Mutating a minibinder against a Leptospira SH3b domain-containing protein

The starting design is a 65-residue, three-helix minibinder lying across both strands and helices of its target, an SH3b domain-containing protein from Leptospira. All structures and binding effects here are inferred by computation, and none has been observed experimentally.

Target sequence: MNRIAILLLFALLINCGPEIKTYDGERYGLVTNGVILRKEFEKNSERLRELTKGSIVILLGEVHKKPENNEKVTWYKIKSRSGFTGYAFGDYIKPLSLDIGKNELMLKQNKFEIRLKKQLSNMQKKELILLTNFLWMMLLI

Starting binder: SSFFEEVMKKYEKDKKIYPPEDNAEFLLQVLEERGDELSEEEKKEILKIIIELNKEVRKWMKENV

Backbone model:
Amino acid sequence: MNRIAILLLFALLINCGPEIKTYDGERYGLVTNGVILRKEFEKNSERLRELTKGSIVILLGEVHKKPENNEKVTWYKIKSRSGFTGYAFGDYIKPLSLDIGKNELMLKQNKFEIRLKKQLSNMQKKELILLTNFLWMMLLI
Amino acid sequence: SSFFEEVMKKYEKDKKIYPPEDNAEFLLQVLEERGDELSEEEKKEILKIIIELNKEVRKWMKENV
């Protein structure tokens, strides 16, 4: 096999597969529409979890594919809760800058915990009211 | 109550599908929006689940953020 044929074969191999990029730093993404976290960057790959609109995820990388109509298709490699690492269809993920992504994640968590504390406080107030009413009822007898 | 059974049935299915933070959000929304359809004991049970889910979320935050 001559050197020109070898070079042409290597060129074909280089151009055949998906382009994969691994990030070398922390990156975040916003889930803009419900999307499935999958084991592989394939439409029919095993479903690991579902991600909901508004979720903030850690982006580990991106995969670029050419689908049947020659449009580029992007999948993000994502790290999510409970140790799941997988791939999500890129149309439903908006990349965020590091500062914005970290702040949004912390803000979302802080807002959630404030809401939780409100529910706990409401329950404690009702328990106190019930105890007070019970004590008054005991005294009237 | 019938509503509480409906919520718990959905949660048992959803915990296999969604991450802890999404399940915690769902259950908290149930308390905020339709808590008056639940007894105090049922609300306490849901709150216990939310607290456990939030512990998992806090652990993840510490490890990854």

The end of the binder's first helix and the following loop run along target residues Arg49 to Thr52. Its second helix sets Leu28 against the target's Phe112, Arg115 and Leu116. Its third follows the target's helical face from Glu127 back to Lys102, with binder Trp60 beside target Ile58, Arg81 and Leu105. Each round is compared with the reference, the best design so far, which is initially this one.

With I17V+K43Y, predicted binding is essentially unchanged. Binder Val17 keeps isoleucine's backbone hydrogen bond to target Glu50. In the third helix, Tyr43 still touches target Met123, removes a positive charge near Lys126 and hydrogen-bonds to Gln119, but binder Glu40 loses its salt bridge to Lys126. Gains and losses may cancel, and the reference stands.

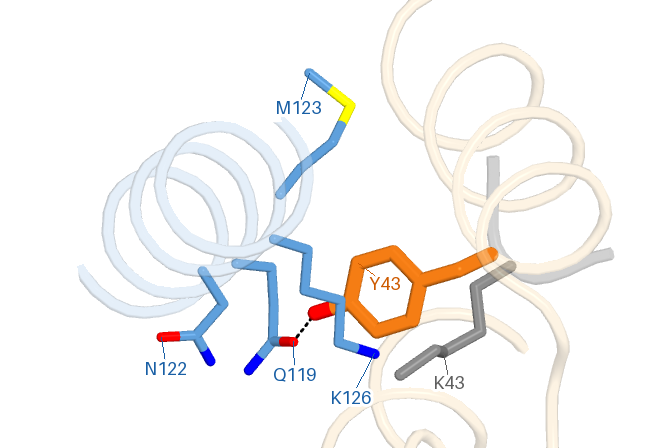
K43Y near target Gln119, Met123 and Lys126, with the old side chain gray, the new one orange and target residues blue. Here and below, any dashes link polar atoms that lie close in one sampled model; the discussion ignores those that don't recur across predictions.

A24M also leaves predicted binding about level. Alanine in the binder's second helix already touches target Phe112, and the longer methionine finds no further partner, so it is not kept.

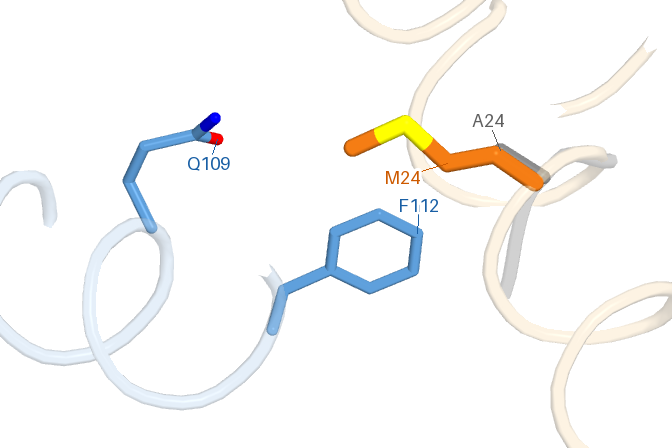
A24M beside target Gln109 and Phe112.

By the model, E32H+V65R is about as likely to bind as the reference. Binder His32 gives up a salt bridge to target Arg115. At the binder's tip, Arg65 trades valine's contacts with target Lys102 and Leu105 for a salt bridge to Glu26, while bringing like charge near Lys102. Neither mutation is retained.

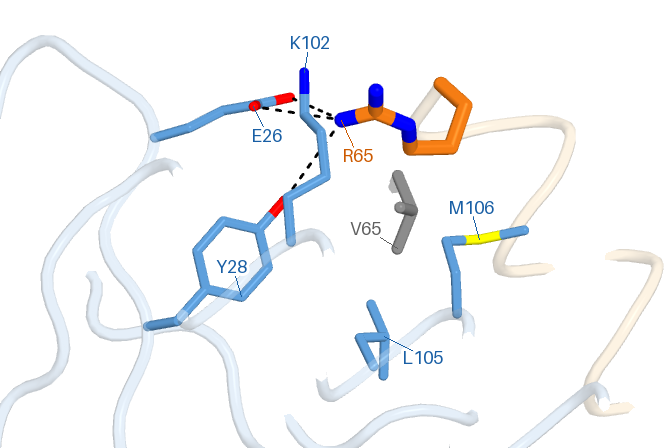
V65R among target Glu26, Lys102 and Leu105.

I17S+K43I makes no appreciable difference to predicted binding. Binder Ser17 no longer rests against target Glu50 but preserves the backbone hydrogen bond, suggesting that the main chain matters most here. Binder Ile43, like lysine, touches target Met123. The reference stays.

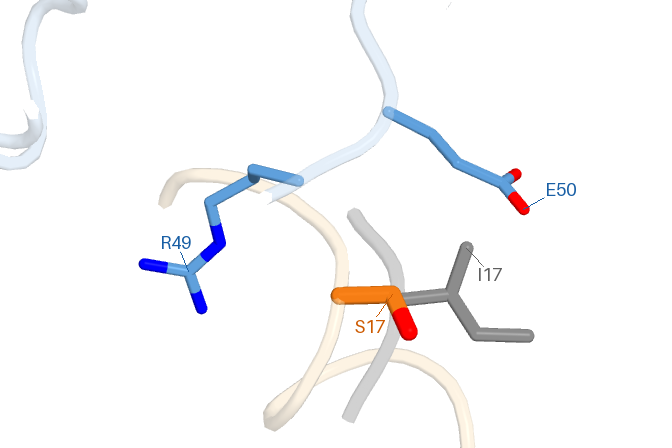
I17S next to target Arg49 and Glu50.

V57D is predicted to boost binding. Valine in the binder's third helix merely leans on target Arg81, whereas aspartate forms a salt bridge with it. Giving that positive charge a partner probably explains the gain, and this design becomes the reference.

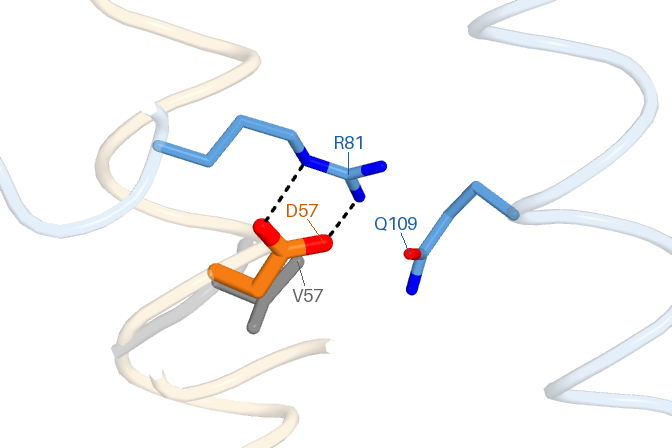
V57D with target Arg81 and Gln109.

Y18E is predicted to diminish binding. The binder's loop tyrosine lies against target Glu50 and Thr52 and hydrogen-bonds to Glu50. Glutamate only grazes Arg49, and binder Lys16 loses its backbone bond to that residue. An acid seems a poor substitute for a broad ring beside an acidic neighbor, so Tyr18 stays.

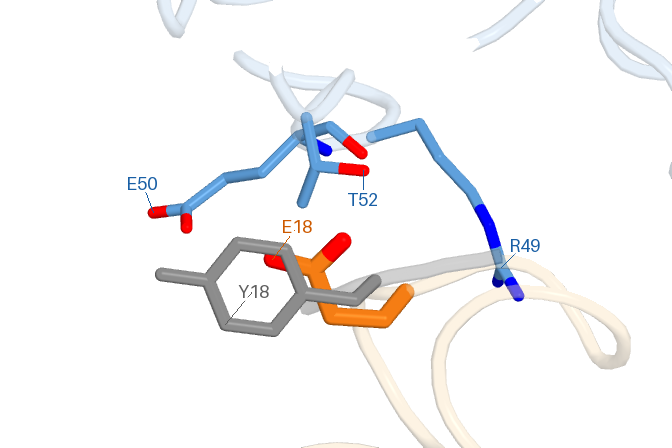
Y18E alongside target Arg49, Glu50 and Thr52.

N64D makes the design less likely to bind, by the model. Near the binder's end, asparagine touches target Ile58 and hydrogen-bonds to Lys79. Aspartate makes a salt bridge to Lys79 but leaves Ile58, and the links from binder Asn54 to target Glu113 and binder Val65 to target Lys102 disappear. The new charge pair apparently cannot compensate, and it is dropped.

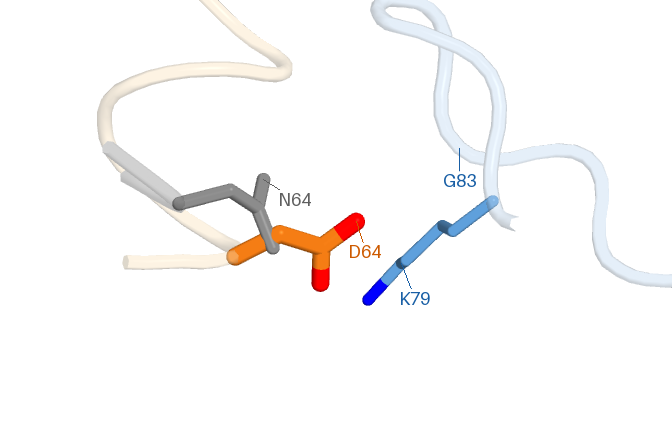
N64D near target Lys79 and Gly83, with the old binder overlaid on the new pose.

Predicted binding is reduced with N64L too. Leucine keeps target Ile58 but cannot hydrogen-bond to Lys79, and the same two links elsewhere vanish. Asparagine stays, perhaps favored because it can serve both target residues.

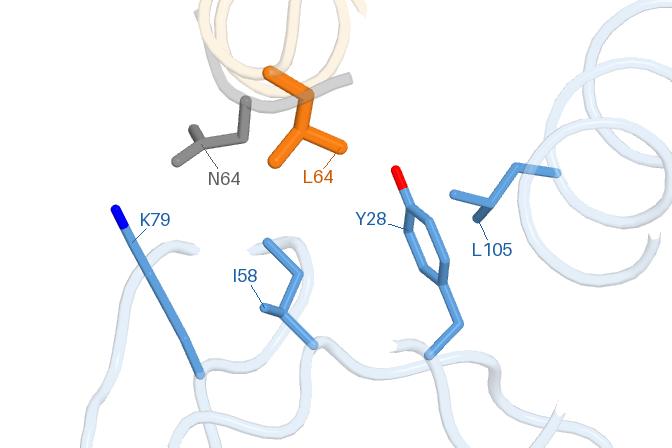
N64L among target Tyr28, Ile58, Lys79 and Leu105.

For N54S+R58A, predicted binding is improved. Shortening these third-helix residues removes hydrogen bonds to target Gln109 and Glu113 and a salt bridge to Glu113. Binder Ser54 just brushes target Phe112, and Ala58 meets Leu139. Farther away, binder Pro19 settles against target Leu51 and Phe84, while binder Glu21 swaps its salt bridge with Arg81 for a bond to that residue's backbone. The smaller side chains may let the binder seat differently, though neither can be credited alone. Both enter the reference.

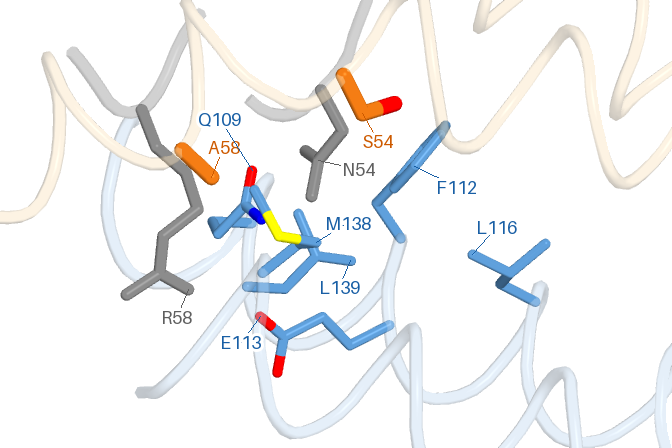
N54S+R58A with target Gln109, Phe112, Glu113 and Leu139.

A58L lowers predicted binding. Leucine touches target Leu139 as alanine does, but binder Pro19 leaves target Phe84, Asp22 loses its bond to the target's Thr52 backbone, and Met61 leaves Leu105. The added bulk may disturb the seating, and Ala58 remains.

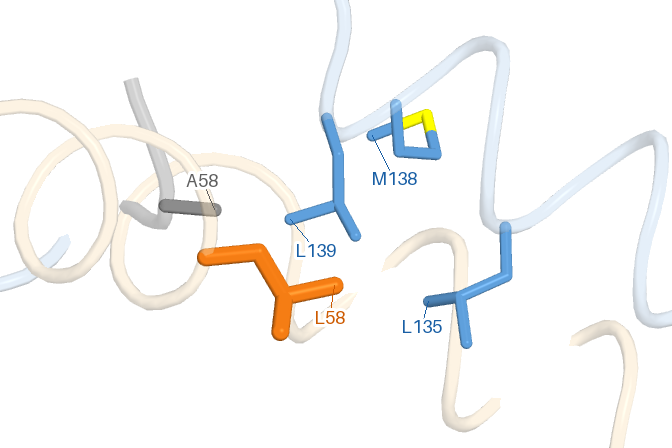
A58L beside target Leu135, Met138 and Leu139.

K16P+E21S+K44R is predicted to diminish binding sharply. Binder Pro16 gains a backbone bond to target Arg49, and Arg44 reproduces lysine's contacts with Met123 and Glu127. Ser21, however, loses glutamate's hydrogen bonds to target Arg81 and Ser82, and the contacts of binder Pro19 with Leu51 and Phe84 go too. Position 21 is a plausible culprit, unproven in this combination. All three are discarded.

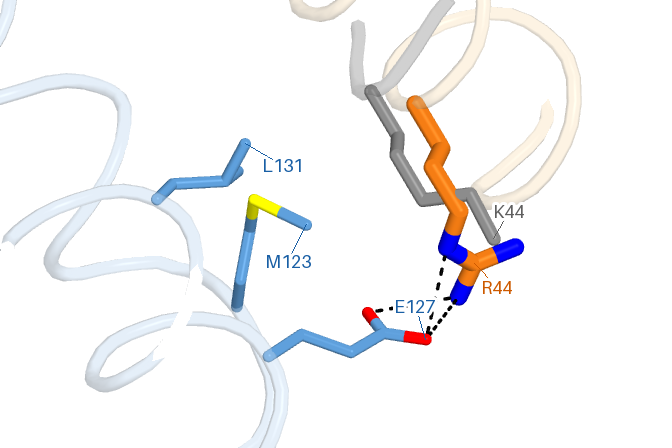
K44R near target Met123, Glu127 and Leu131.

With E21I+E40R, predicted binding is reduced. Binder Ile21 touches target Arg81, but its side chain cannot hydrogen-bond, and Pro19 shifts from target Leu51 and Phe84 to Arg81 and Ser82. Binder Arg40 gains firmer contact with target Met123, apparently too little to compensate. The reference holds.

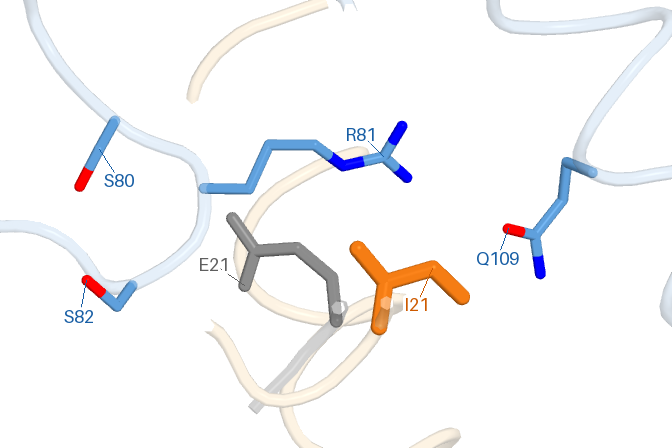
E21I beside target Ser80, Arg81 and Ser82.

L28K leaves the design far less likely to bind, and the model cannot place it on the target with confidence. Binder Leu28 sits against target Phe112, Arg115 and Leu116. Lysine would put a positive charge into a largely greasy patch beside an arginine, a likely reason for the collapse. Leucine stays.

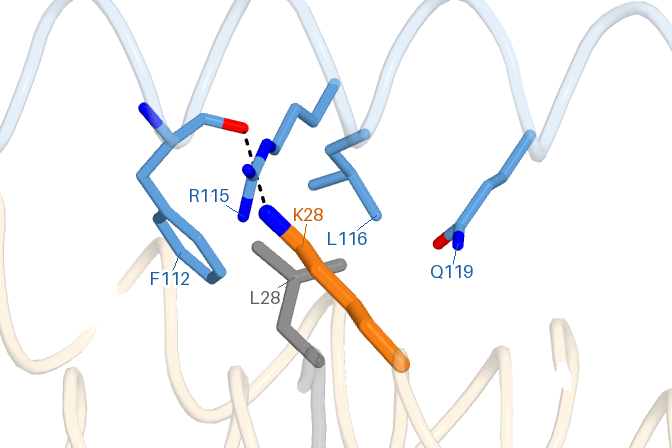
L28K with target Phe112, Arg115, Leu116 and Gln119.

M61W brings a large drop in predicted binding. Tryptophan keeps the binder methionine's contacts with target Leu105 and Gln109 and adds Met106, yet distant Pro19 loses target Leu51 and Phe84. The rigid ring may lever the binder out of position, and it is not adopted.

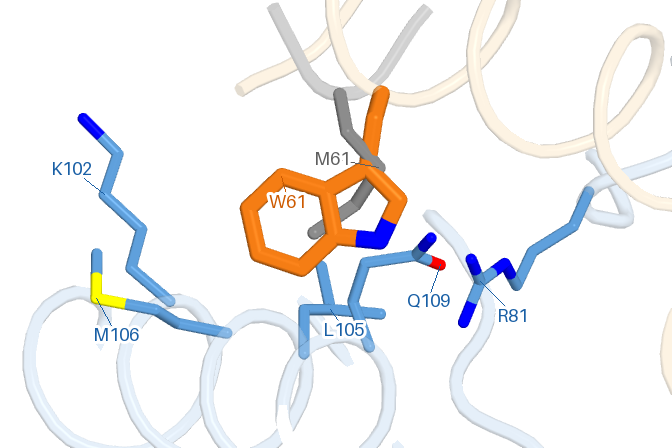
M61W among target Leu105, Met106 and Gln109.

Predicted binding is greatly reduced by E21D. The shorter acid forms a salt bridge with target Arg81 but loses the hydrogen bonds to the Arg81 and Ser82 backbone and the Ser82 side chain. Binder Pro19 again leaves target Leu51 and Phe84, and Asp22 loses the Thr52 backbone. This lone mutation suggests that glutamate's reach matters, since charge alone is insufficient. Glu21 is kept.

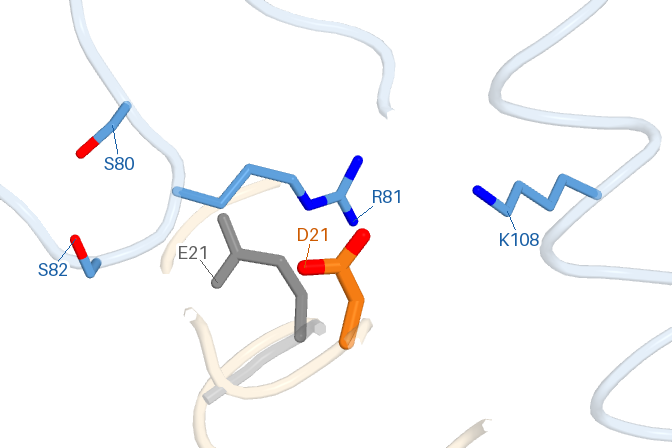
E21D near target Ser80, Arg81 and Ser82.

K43W+A58G is much less likely to bind, by the model. Binder Trp43 reaches target Gln119 and Met123, where lysine now has no stable partner, while Gly58 abandons Leu139. Binder Pro19 loses target Leu51 and Phe84 once more. Glycine may loosen the third helix, or tryptophan may shift it, and neither is carried forward.

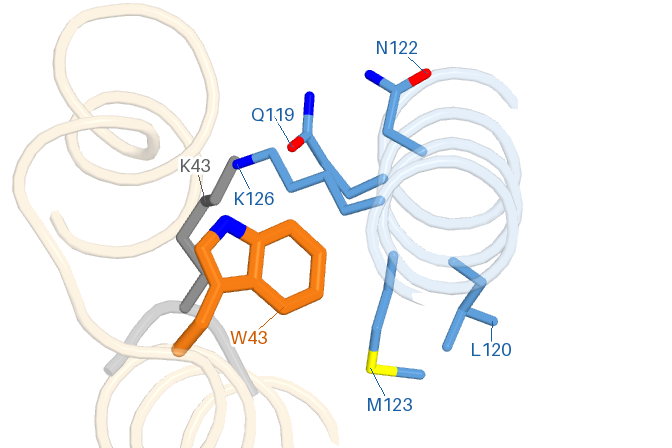
K43W beside target Gln119, Met123 and Lys126.

P19V+S54A+M61I is predicted to diminish binding severely. Binder Val19 lacks proline's hold on target Leu51 and Phe84, Ile61 keeps Gln109 but loses Leu105, and Ala54, like serine, only skims Phe112. The binder shifts, breaking the backbone bond between its Ile17 and target Glu50. Lost nonpolar contact at two separate sites may be responsible, and the reference is unchanged.

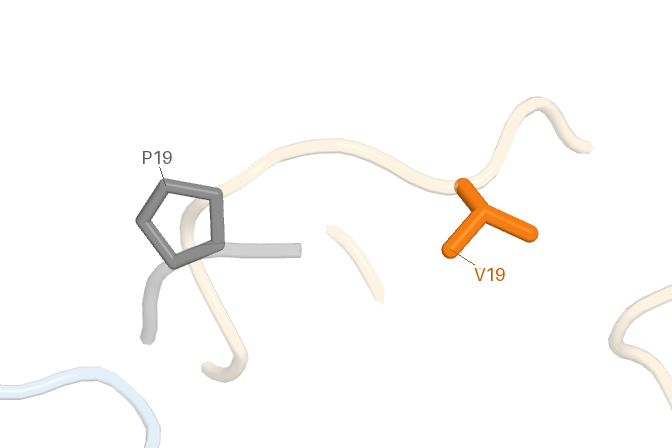
P19V, with the old binder overlaid on the new pose and no target residue close enough to draw.

K16E+K43A+K62H is predicted to boost binding. Binder Glu16 makes a backbone hydrogen bond to target Arg49, which lysine hardly touches. Ala43 lightly meets target Met123, and His62 has no lasting contact, while binder Ala58 leaves Leu139. These contacts do not readily explain the gain, especially as Pro16 made the same backbone bond. Removing three lysines may ease repulsion from the target's basic residues. All three mutations join the reference.

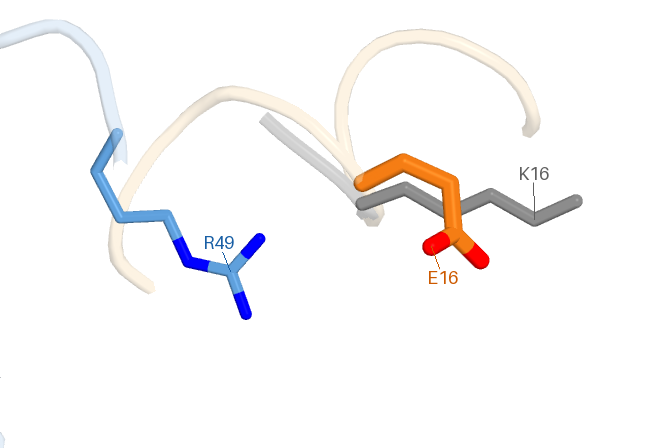
K16E next to target Arg49.

The best design overall carries K16E+K43A+N54S+V57D+R58A+K62H. Its predicted binding is far better than that of the starting design, and its interface is modelled with confidence.

Final binder: SSFFEEVMKKYEKDKEIYPPEDNAEFLLQVLEERGDELSEEEAKEILKIIIELSKEDAKWMHENV

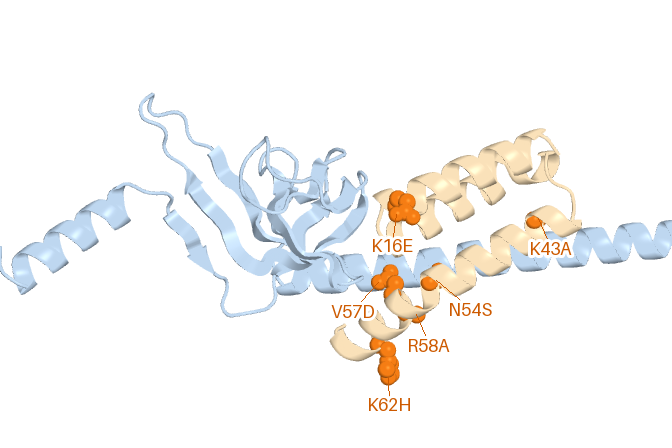
The final complex, with the target pale blue, the binder pale orange and side chains that differ from the start as orange spheres.

The predictions favor a binder that holds the target's strands and helices at once. On the strand side, binder positions 16 and 17 supply backbone bonds to target Arg49 and Glu50, with latitude in the side chain at 17. They favor tyrosine at 18 against target Glu50 and Thr52, and proline at 19 against Leu51 and Phe84, a contact that weakens in many of the poorer designs. Binder Glu21 and Asp22 hydrogen-bond to the target's Arg81, Ser82 and Thr52, and an acid at 57 pairs with Arg81.

On the helical side, the model favors nonpolar leucine at binder position 28 against target Phe112 and Leu116, and flexible methionine at 61 beside Trp60 against target Leu105. Small residues at 54 and 58 work as a pair, and asparagine is preferred to aspartate or leucine at 64. The predictions argue against positive charge at 28, a shorter acid at 21, an acid at 18, and extra bulk at 58 or 61. A new local contact seems of little value when it unseats the binder elsewhere.